The target is the outer membrane efflux protein of Methylacidiphilum kamchatkense.

Target sequence: MENNGKIKAQKALEDIAQVKVTQLKVDIPAELRELYQQLKRSKESFAFQENAVNDAEKGFYQARRLFESGETNWVQAVLARQALLKAKIGYAEAKYNYNAALARLEYAVGGQLPRD

Starting antibody Fv, with its heavy (H:) and light (L:) chains each numbered sequentially: VH: EVQLVESGAEVKKPGASVKVSCKASGYTFTDDHIHWVRQAPGQRLEWMGWINPDNGNAKYSQKFQDRVTITRDTSASTAYMELSSLRSEDTAIYYCARGIDEKEVPESFYFFLVLAYWGQGTLVTVSS VL: QSALTQPASVSGSPGQSITISCTGTSSEDGNLNFVSWFQQHPGKAPKLMLYDGSKRPSGVSSRFSGSKSGNTASLTISGLQAEDEADYYCSSLAYNNQLVFGGGTKLTVL

This is the structural model for those sequences.
Amino acid sequence: MENNGKIKAQKALEDIAQVKVTQLKVDIPAELRELYQQLKRSKESFAFQENAVNDAEKGFYQARRLFESGETNWVQAVLARQALLKAKIGYAEAKYNYNAALARLEYAVGGQLPRD
Amino acid sequence: EVQLVESGAEVKKPGASVKVSCKASGYTFTDDHIHWVRQAPGQRLEWMGWINPDNGNAKYSQKFQDRVTITRDTSASTAYMELSSLRSEDTAIYYCARGIDEKEVPESFYFFLVLAYWGQGTLVTVSS
Amino acid sequence: QSALTQPASVSGSPGQSITISCTGTSSEDGNLNFVSWFQQHPGKAPKLMLYDGSKRPSGVSSRFSGSKSGNTASLTISGLQAEDEADYYCSSLAYNNQLVFGGGTKLTVL
Repeated sequence: MENNGKIKAQKALEDIAQVKVTQLKVDIPAELRELYQQLKRSKESFAFQENAVNDAEKGFYQARRLFESGETNWVQAVLARQALLKAKIGYAEAKYNYNAALARLEYAVGGQLPRD
Repeated sequence: EVQLVESGAEVKKPGASVKVSCKASGYTFTDDHIHWVRQAPGQRLEWMGWINPDNGNAKYSQKFQDRVTITRDTSASTAYMELSSLRSEDTAIYYCARGIDEKEVPESFYFFLVLAYWGQGTLVTVSS
Repeated sequence: QSALTQPASVSGSPGQSITISCTGTSSEDGNLNFVSWFQQHPGKAPKLMLYDGSKRPSGVSSRFSGSKSGNTASLTISGLQAEDEADYYCSSLAYNNQLVFGGGTKLTVL
């Protein structure tokens, strides 16, 4: 009679542990999928903003050359500089978002992931 | 170090021309514009124009555009200002000047307009 | 043409702060653009003290500061010293790319 009680108590504890493990398995994959999608979207935004900065830098350099040659007034150079500043702000935000998304995913999997 | 050394004082009669030189050293001459600015006795500074020594293009003050010619000789690292049809009111000290170093004003388009370096000045006296 | 107005003279005592104004006319610019300030001692070439309204080139004392409000730029010299006695000029860039100077202000240190 005492052995039957201990066996049933042990089995009940094992059943409870199995339910907890199953719930963690379901929750972790869903969270990891969402973190991975956030990382993917942020990586795409970061690449887009990097190209936008490069384009704005070329535009500013060209506007500055025209101004330095005397072909344009300073207004066009101001506008090109403002466009470059706006692009650099967007790039800095996209870079932060990408690194943050990568760090969240690394924490969730208990290790580091390749950066870039 | 950046230096601008101008030619010596000149005495001219009305109707003549004067050509002042400005020899640059301590930097790559073709990288920065040279400006000419004059100052009559007791008067304000007056901008006369600039030259881009890389391509030889010059821009002139509206006041002087009919009488001033700004040129350069890249092999001599020298800019020139020639003022024609001289009058007594052209008696002044003539300065050459160069803009601030681009690296001090990153992402600027106006660094060449910030007159950080000046020649010693050339006195031109116009008297009859 | 000169479109910049400065007071003809200002004075102060050692250790005081003084301010020199530079006002543009309303016709062509509406506002001062890319303002520079120059110090000129007798018999010497001008020296750049400030550019773009308030920025100091390397080697200029922090006692020199600048500001701009509307169509008036200001040069402020704090802790006035005897060697600050000089003529001071402002400059700006007009919309037609003409560089324009103010009439100059004689600073006397008493």

Every structure and outcome here comes from computation, and none from experiment.

The first mutant combines H:F109V, L:Y95S and L:N97D, and the likely effect is weaker predicted binding. H:F109, in CDR-H3, lies against F60, R64, F67, A77, V78 and R81 of the target (residues without a prefix are always the target's). Valine keeps most of this patch but falls short of F60 and R64. In CDR-L3, serine gives up nearly all of the tyrosine's packing on W74 and V75, and aspartate loses the asparagine's hydrogen bond to the T72 backbone. New bonds from CDR-H2 to the E68 and S69 backbone apparently do not compensate.

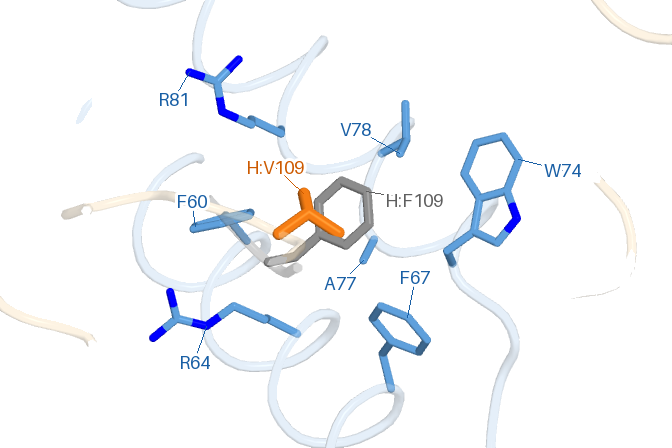
H:F109V near F60, R64, F67 and V78, with the old side chain gray, the new one orange and target residues blue. Throughout, dashed lines are the polar contacts of just the one model drawn; the text goes by what most predictions agree on, which may be fewer bonds.

With H:N55G, H:E102Q and H:F111W in place, the antibody is predicted to bind about as well as the starting design. H:N55 only grazes S69, so glycine has little to lose. Neutral glutamine gives up the salt bridge from H:E102 to R64, and the backbone hydrogen bond from H:S108 to R64 also goes. The larger tryptophan, however, covers R64 as well as E68, which may offset those losses. The starting design stays.

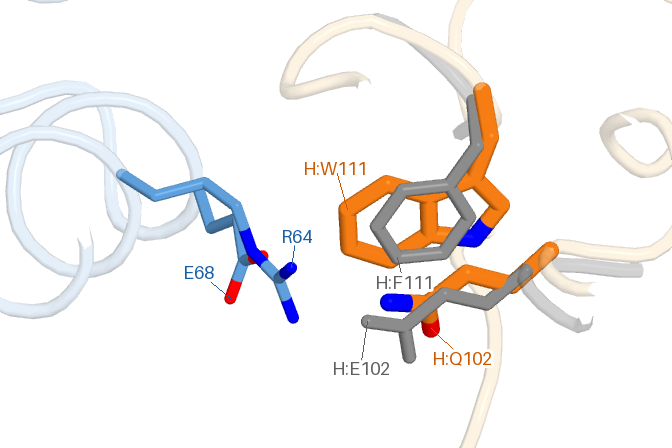
H:F111W and H:E102Q beside R64 and E68.

The combination of H:E102P, L:N33E and L:N97D seems to hurt modelled binding, and the antibody cannot be placed reliably on the target. Proline cannot form the salt bridge to R64, glutamate puts a charge where L:N33 rests on W74, and aspartate lacks the amide donor of L:N97. Any of these could contribute.

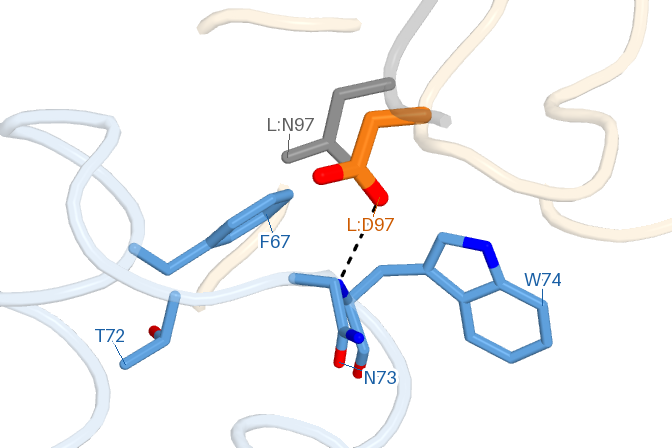
L:N97D with F67, T72, N73 and W74.

Should the antibody carry H:N52Y, H:F109V and L:N97T, its affinity is expected to fall. Again there is no dependable pose, so we can only consider what has been replaced. A bulky ring goes into CDR-H2 where asparagine just brushes E68 and S69, position H:109 shrinks, and threonine may be too short to reproduce the bonds from L:N97 to the T72 and W74 backbone.

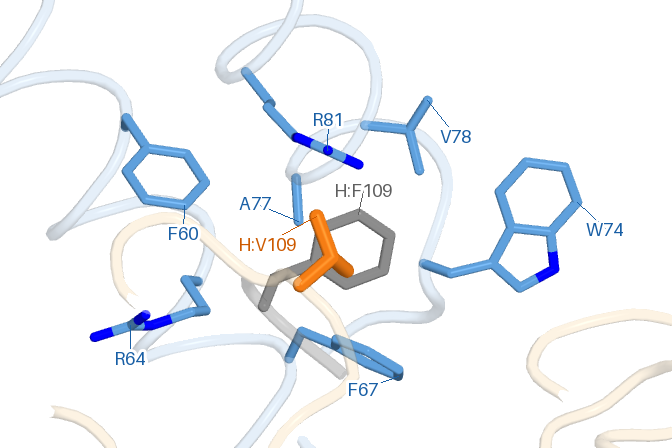
H:F109V among F60, R64, F67, W74, A77, V78 and R81.

The likely effect of H:H33E, H:S108F and L:N97T is much weaker predicted binding, with no settled pose. H:H33, in CDR-H1, packs on E68 and hydrogen-bonds to its backbone, so glutamate there would bring two acids together. H:S108 binds R64 through its own backbone, and a large ring might disturb that stretch of loop. The L:N97 amide is missing too.

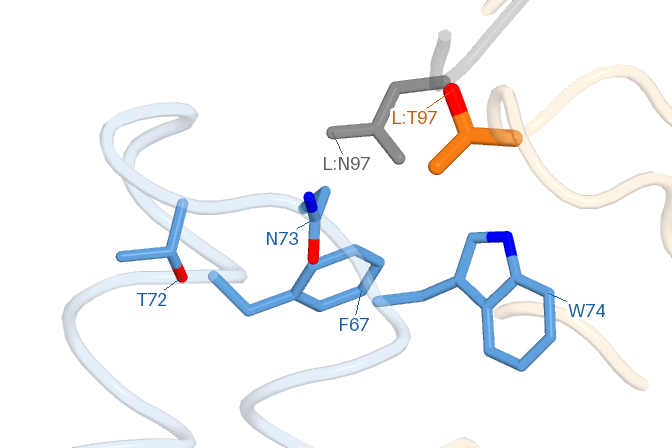
L:N97T beside F67 and the T72 to W74 segment.

With H:E102P, H:E107Y and H:F109V, the antibody plausibly binds worse in the model. Tyrosine at H:107 trades a salt bridge with K88 for a hydrogen bond to E57 and broad packing on E57, F60, Y61, L84 and K88. That looks useful, but proline loses the salt bridge to R64, valine covers less than phenylalanine, and L:A94 and L:N97 both lose hydrogen bonds to W74. The starting design is still the best design so far.

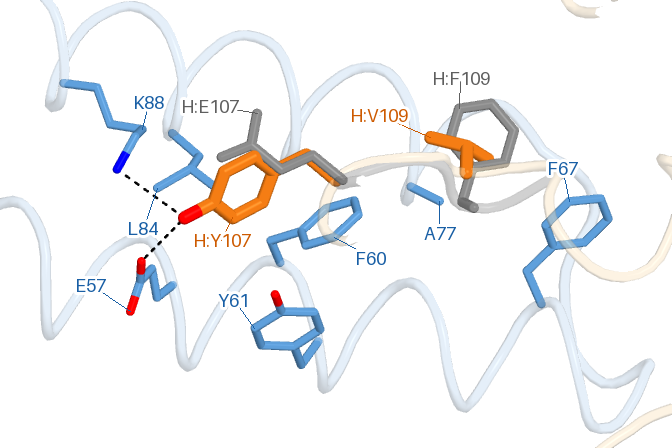
H:F109V and H:E107Y with E57, F60, Y61, F67, A77, L84 and K88.

Combining H:E107Y, H:F109V and L:N33E seems to help predicted binding, and this mutant becomes the best design so far. H:Y107 again lays its ring on the helical surface around F60, Y61 and L84 and bonds to E57, while H:V109 holds F67, A77, V78 and R81. Tyrosine suits such a mixed patch, offering both a nonpolar face and a hydroxyl. H:Y110 now packs on F67 and W74, although L:E33 makes no lasting contact and the contacts of L:F34 with W74 and of CDR-H2 with G70 lapse. The previous mutant shares both heavy-chain mutations, so the difference lies in keeping H:E102, adding L:E33, or both.

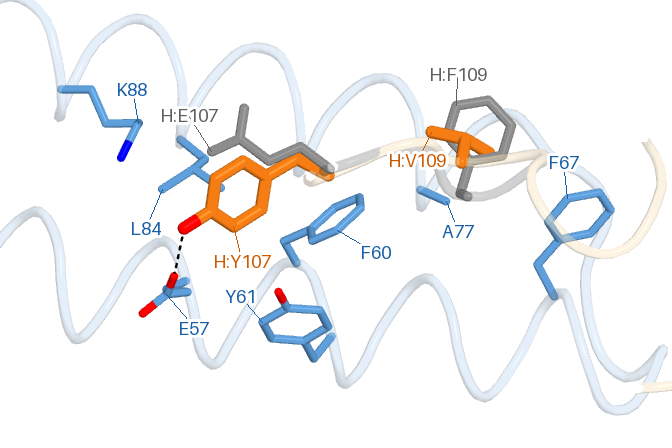
H:F109V and H:E107Y near E57, F60, Y61, F67, A77, L84 and K88.

Should this new design take on H:E102P, H:F111Y and L:Y95S, its predicted affinity drops sharply, and no reliable pose emerges. Proline removes a side chain that both packs on R64 and pairs with its charge, and it may also constrain CDR-H3. Serine removes the ring lying on W74. Tyrosine only adds a hydroxyl to the ring against R64 and E68, and its effect cannot be separated from the others.

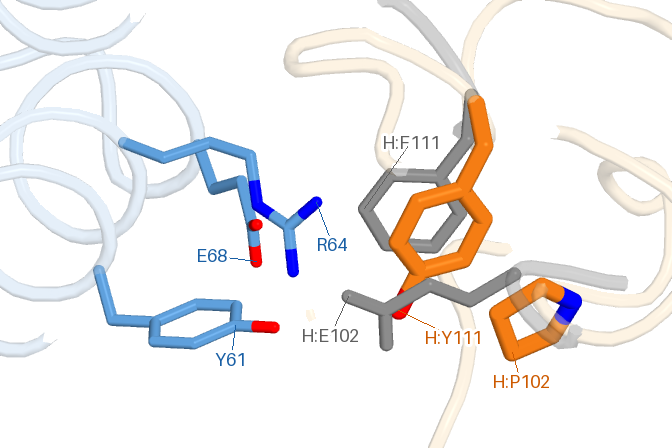
H:F111Y and H:E102P near Y61, R64 and E68, with the mutant laid onto the earlier design's pose.

For H:E102K, H:Y110F and L:N97T, the likely effect is weaker computed binding. The charge reversal switches the salt bridge from R64 to E68, and H:F110 keeps F67 and W74 while adding V78. Threonine, though, scarcely reaches W74 and loses the asparagine's bond to the T72 backbone and its packing on F67 and N73. H:Y107 also stops packing on E57. CDR-H2 gains bonds to the E68 and S69 backbone, but, as in the first mutant, they come with no overall benefit.

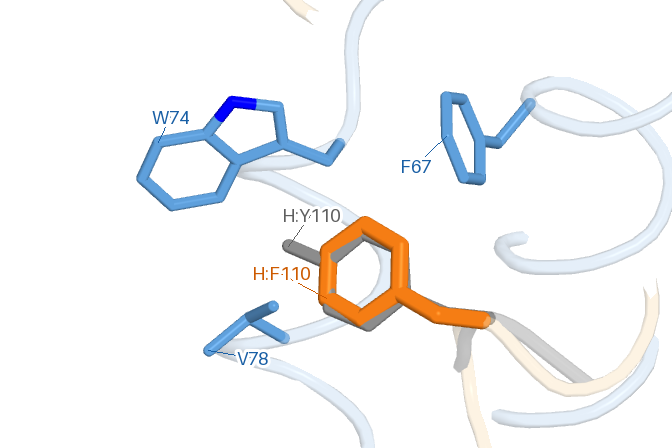
H:Y110F against F67, W74 and V78.

With H:V109I, H:F112Y and L:Y95V, the antibody is predicted to bind far worse and has no convincing pose. Isoleucine is only slightly larger than valine, at a site that has also held phenylalanine. The hydroxyl added at H:112 might fit poorly against F67 and E68, and valine at L:95 removes an aromatic partner of W74. The old contacts do not really explain so large a loss.

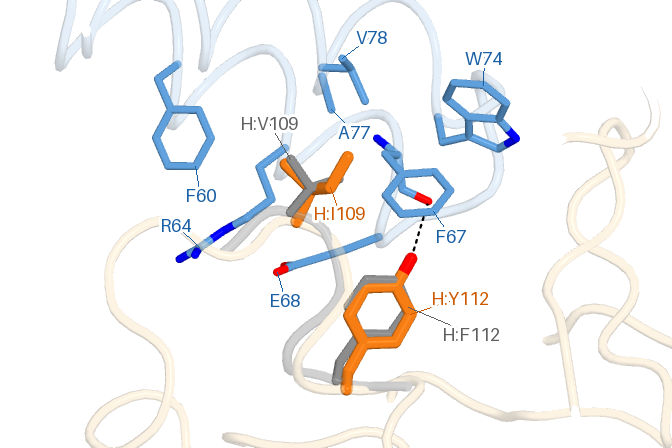
H:V109I and H:F112Y with F60, R64, F67, E68, W74, A77 and V78.

The set H:N55T, H:F111Y and L:L32S appears to strengthen modelled binding, and it is carried forward as the best design so far. H:Y111 keeps the packing on R64 and E68 and adds a hydrogen bond to E68, a natural partner for a hydroxyl. Neither H:55 nor L:32 makes steady contact before or after. Yet CDR-L1 engages differently: L:D29 packs on and hydrogen-bonds to W74, and L:E33 forms a salt bridge with R81, while L:Y95 leaves W74 and L:L93 leaves F67. Serine may let that loop resettle. H:F111Y also appeared in a much poorer mutant, so we cannot credit it alone.

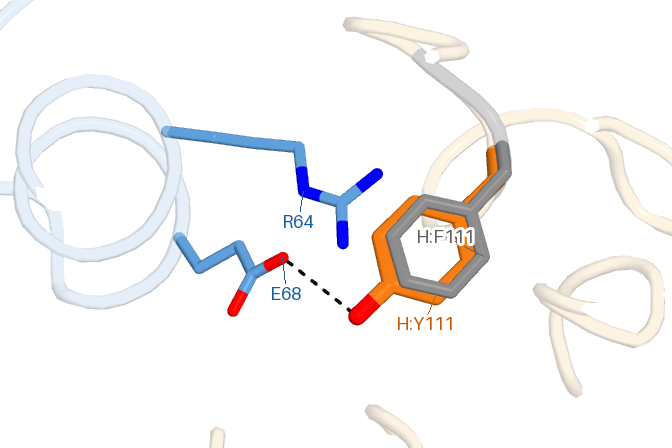
H:F111Y beside R64 and E68.

Should the updated design carry H:Y107N, H:S108A and H:Y110F, its affinity is expected to fall steeply, with no trustworthy pose. Asparagine is too small to span the surface from E57 to K88 as tyrosine does. The other two mutations each remove a hydroxyl, and since H:S108 binds R64 through its backbone, any cost of alanine is probably indirect.

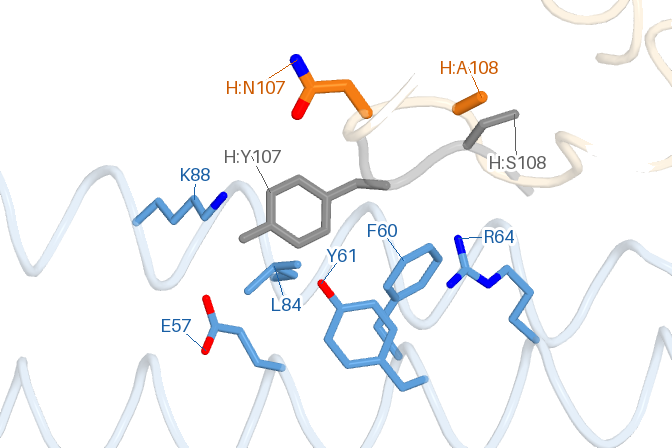
H:Y107N and H:S108A with E57, F60, Y61, R64, L84 and K88.

The likely effect of H:Y107S, H:F112L and L:N97R is far weaker predicted binding, and the antibody's placement is uncertain. Serine keeps a hydroxyl but has neither the reach nor the ring of tyrosine. Leucine offers F67 no aromatic face, and arginine is long and charged where a compact amide binds the T72 backbone.

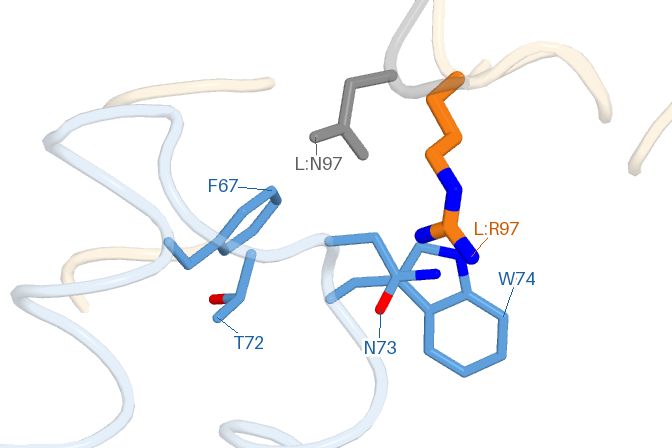
L:N97R near F67, T72, N73 and W74, with the mutant laid onto the earlier design's pose.

With H:S108D, L:D29V and L:N97L, the antibody plausibly binds much worse in the model, and its pose shifts. The backbone at H:108 now bonds to R81 instead of R64, and valine at L:29 loses W74. Leucine packs on F67, T72, N73 and W74, but its side chain cannot hydrogen-bond to T72. H:Y107 comes off F60 and Y61, and H:V109 off F67. Fresh packing from H:W50 and H:Y110 seems a poor exchange for those polar anchors and the original fit.

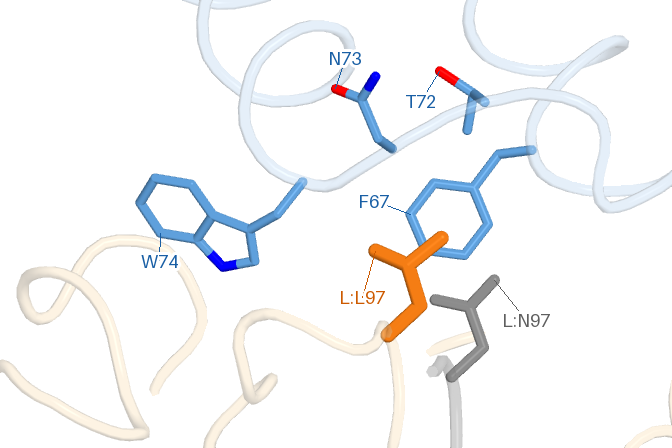
L:N97L among F67, T72, N73 and W74.

Together, H:Y107V, H:Y111G and H:F112I seem to hurt predicted binding badly, leaving no credible pose. All three strip aromatic rings from CDR-H3. Valine cannot bond to E57, glycine leaves nothing to cover R64 and E68, and branched isoleucine probably fits F67 differently from a flat ring.

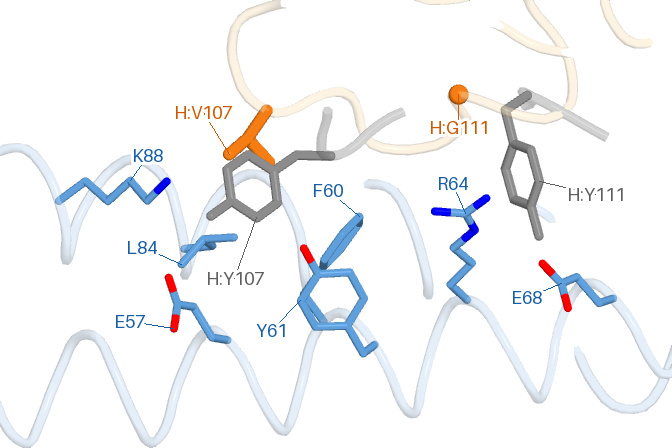
H:Y107V and H:Y111G with E57, F60, Y61, R64, E68, L84 and K88.

Should the antibody carry H:H33N, H:Y107G and H:F112Y, its computed affinity falls a long way, again without a reliable pose. Glycine removes the whole H:107 side chain, asparagine may not reproduce the histidine's hold on E68, and tyrosine once more adds a hydroxyl near F67 and E68. Their separate costs remain unknown.

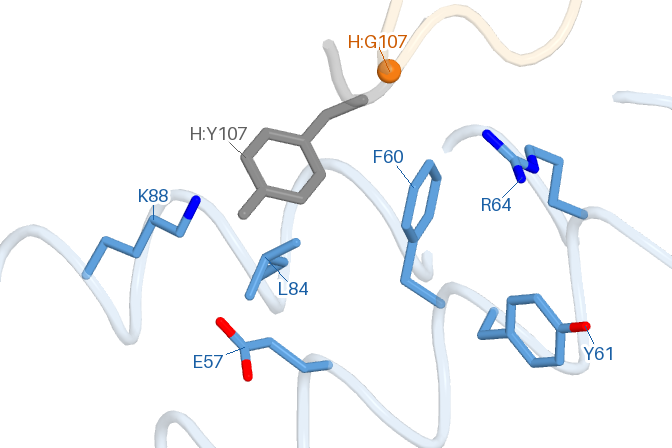
H:Y107G near E57, F60, Y61, R64, L84 and K88.

The best design overall therefore carries H:N55T, H:E107Y, H:F109V, H:F111Y, L:L32S and L:N33E. It is predicted to bind far better than the starting design, with moderate confidence in the modelled interface.

Final sequence: VH: EVQLVESGAEVKKPGASVKVSCKASGYTFTDDHIHWVRQAPGQRLEWMGWINPDTGNAKYSQKFQDRVTITRDTSASTAYMELSSLRSEDTAIYYCARGIDEKEVPYSVYYFLVLAYWGQGTLVTVSS VL: QSALTQPASVSGSPGQSITISCTGTSSEDGNSEFVSWFQQHPGKAPKLMLYDGSKRPSGVSSRFSGSKSGNTASLTISGLQAEDEADYYCSSLAYNNQLVFGGGTKLTVL

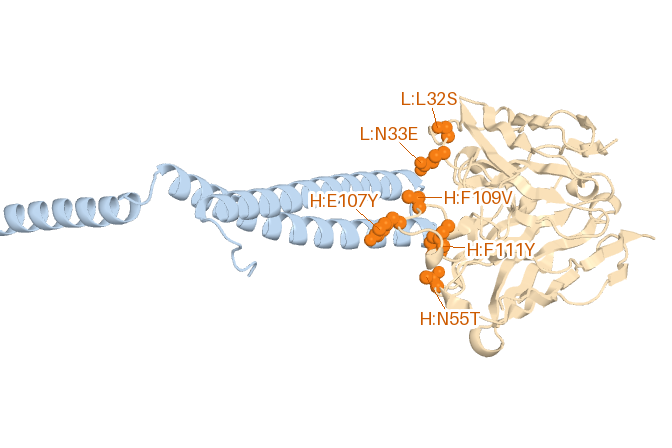
The final complex, with the target pale blue, the antibody pale orange and the side chains that differ from the start as orange spheres.

For this target, the predictions favor an aromatic-rich CDR-H3 laid across the helices. That means tyrosine at H:107 to cover F60, Y61 and L84 and bond to E57, and a hydrophobic residue at H:109, where valine suffices in that company. H:Y110, H:F112 and H:L113 gather around F67, and H:111 takes a ring over R64 and E68, with tyrosine able to bond to the latter. Around this core they favor well-placed polar groups: H:E102 and the H:S108 backbone at R64, H:H33 at the E68 backbone, L:N97 at the T72 backbone, L:D29 at W74 and L:E33 at R81.

They argue against small residues at H:107, glycine at H:111, proline or lysine at H:102, and replacing H:H33, H:S108, H:F112 or L:N97. Every mutation here is tested alongside others, so these preferences are inferences, best supported where different substitutions point the same way, as at H:107, H:112 and L:97.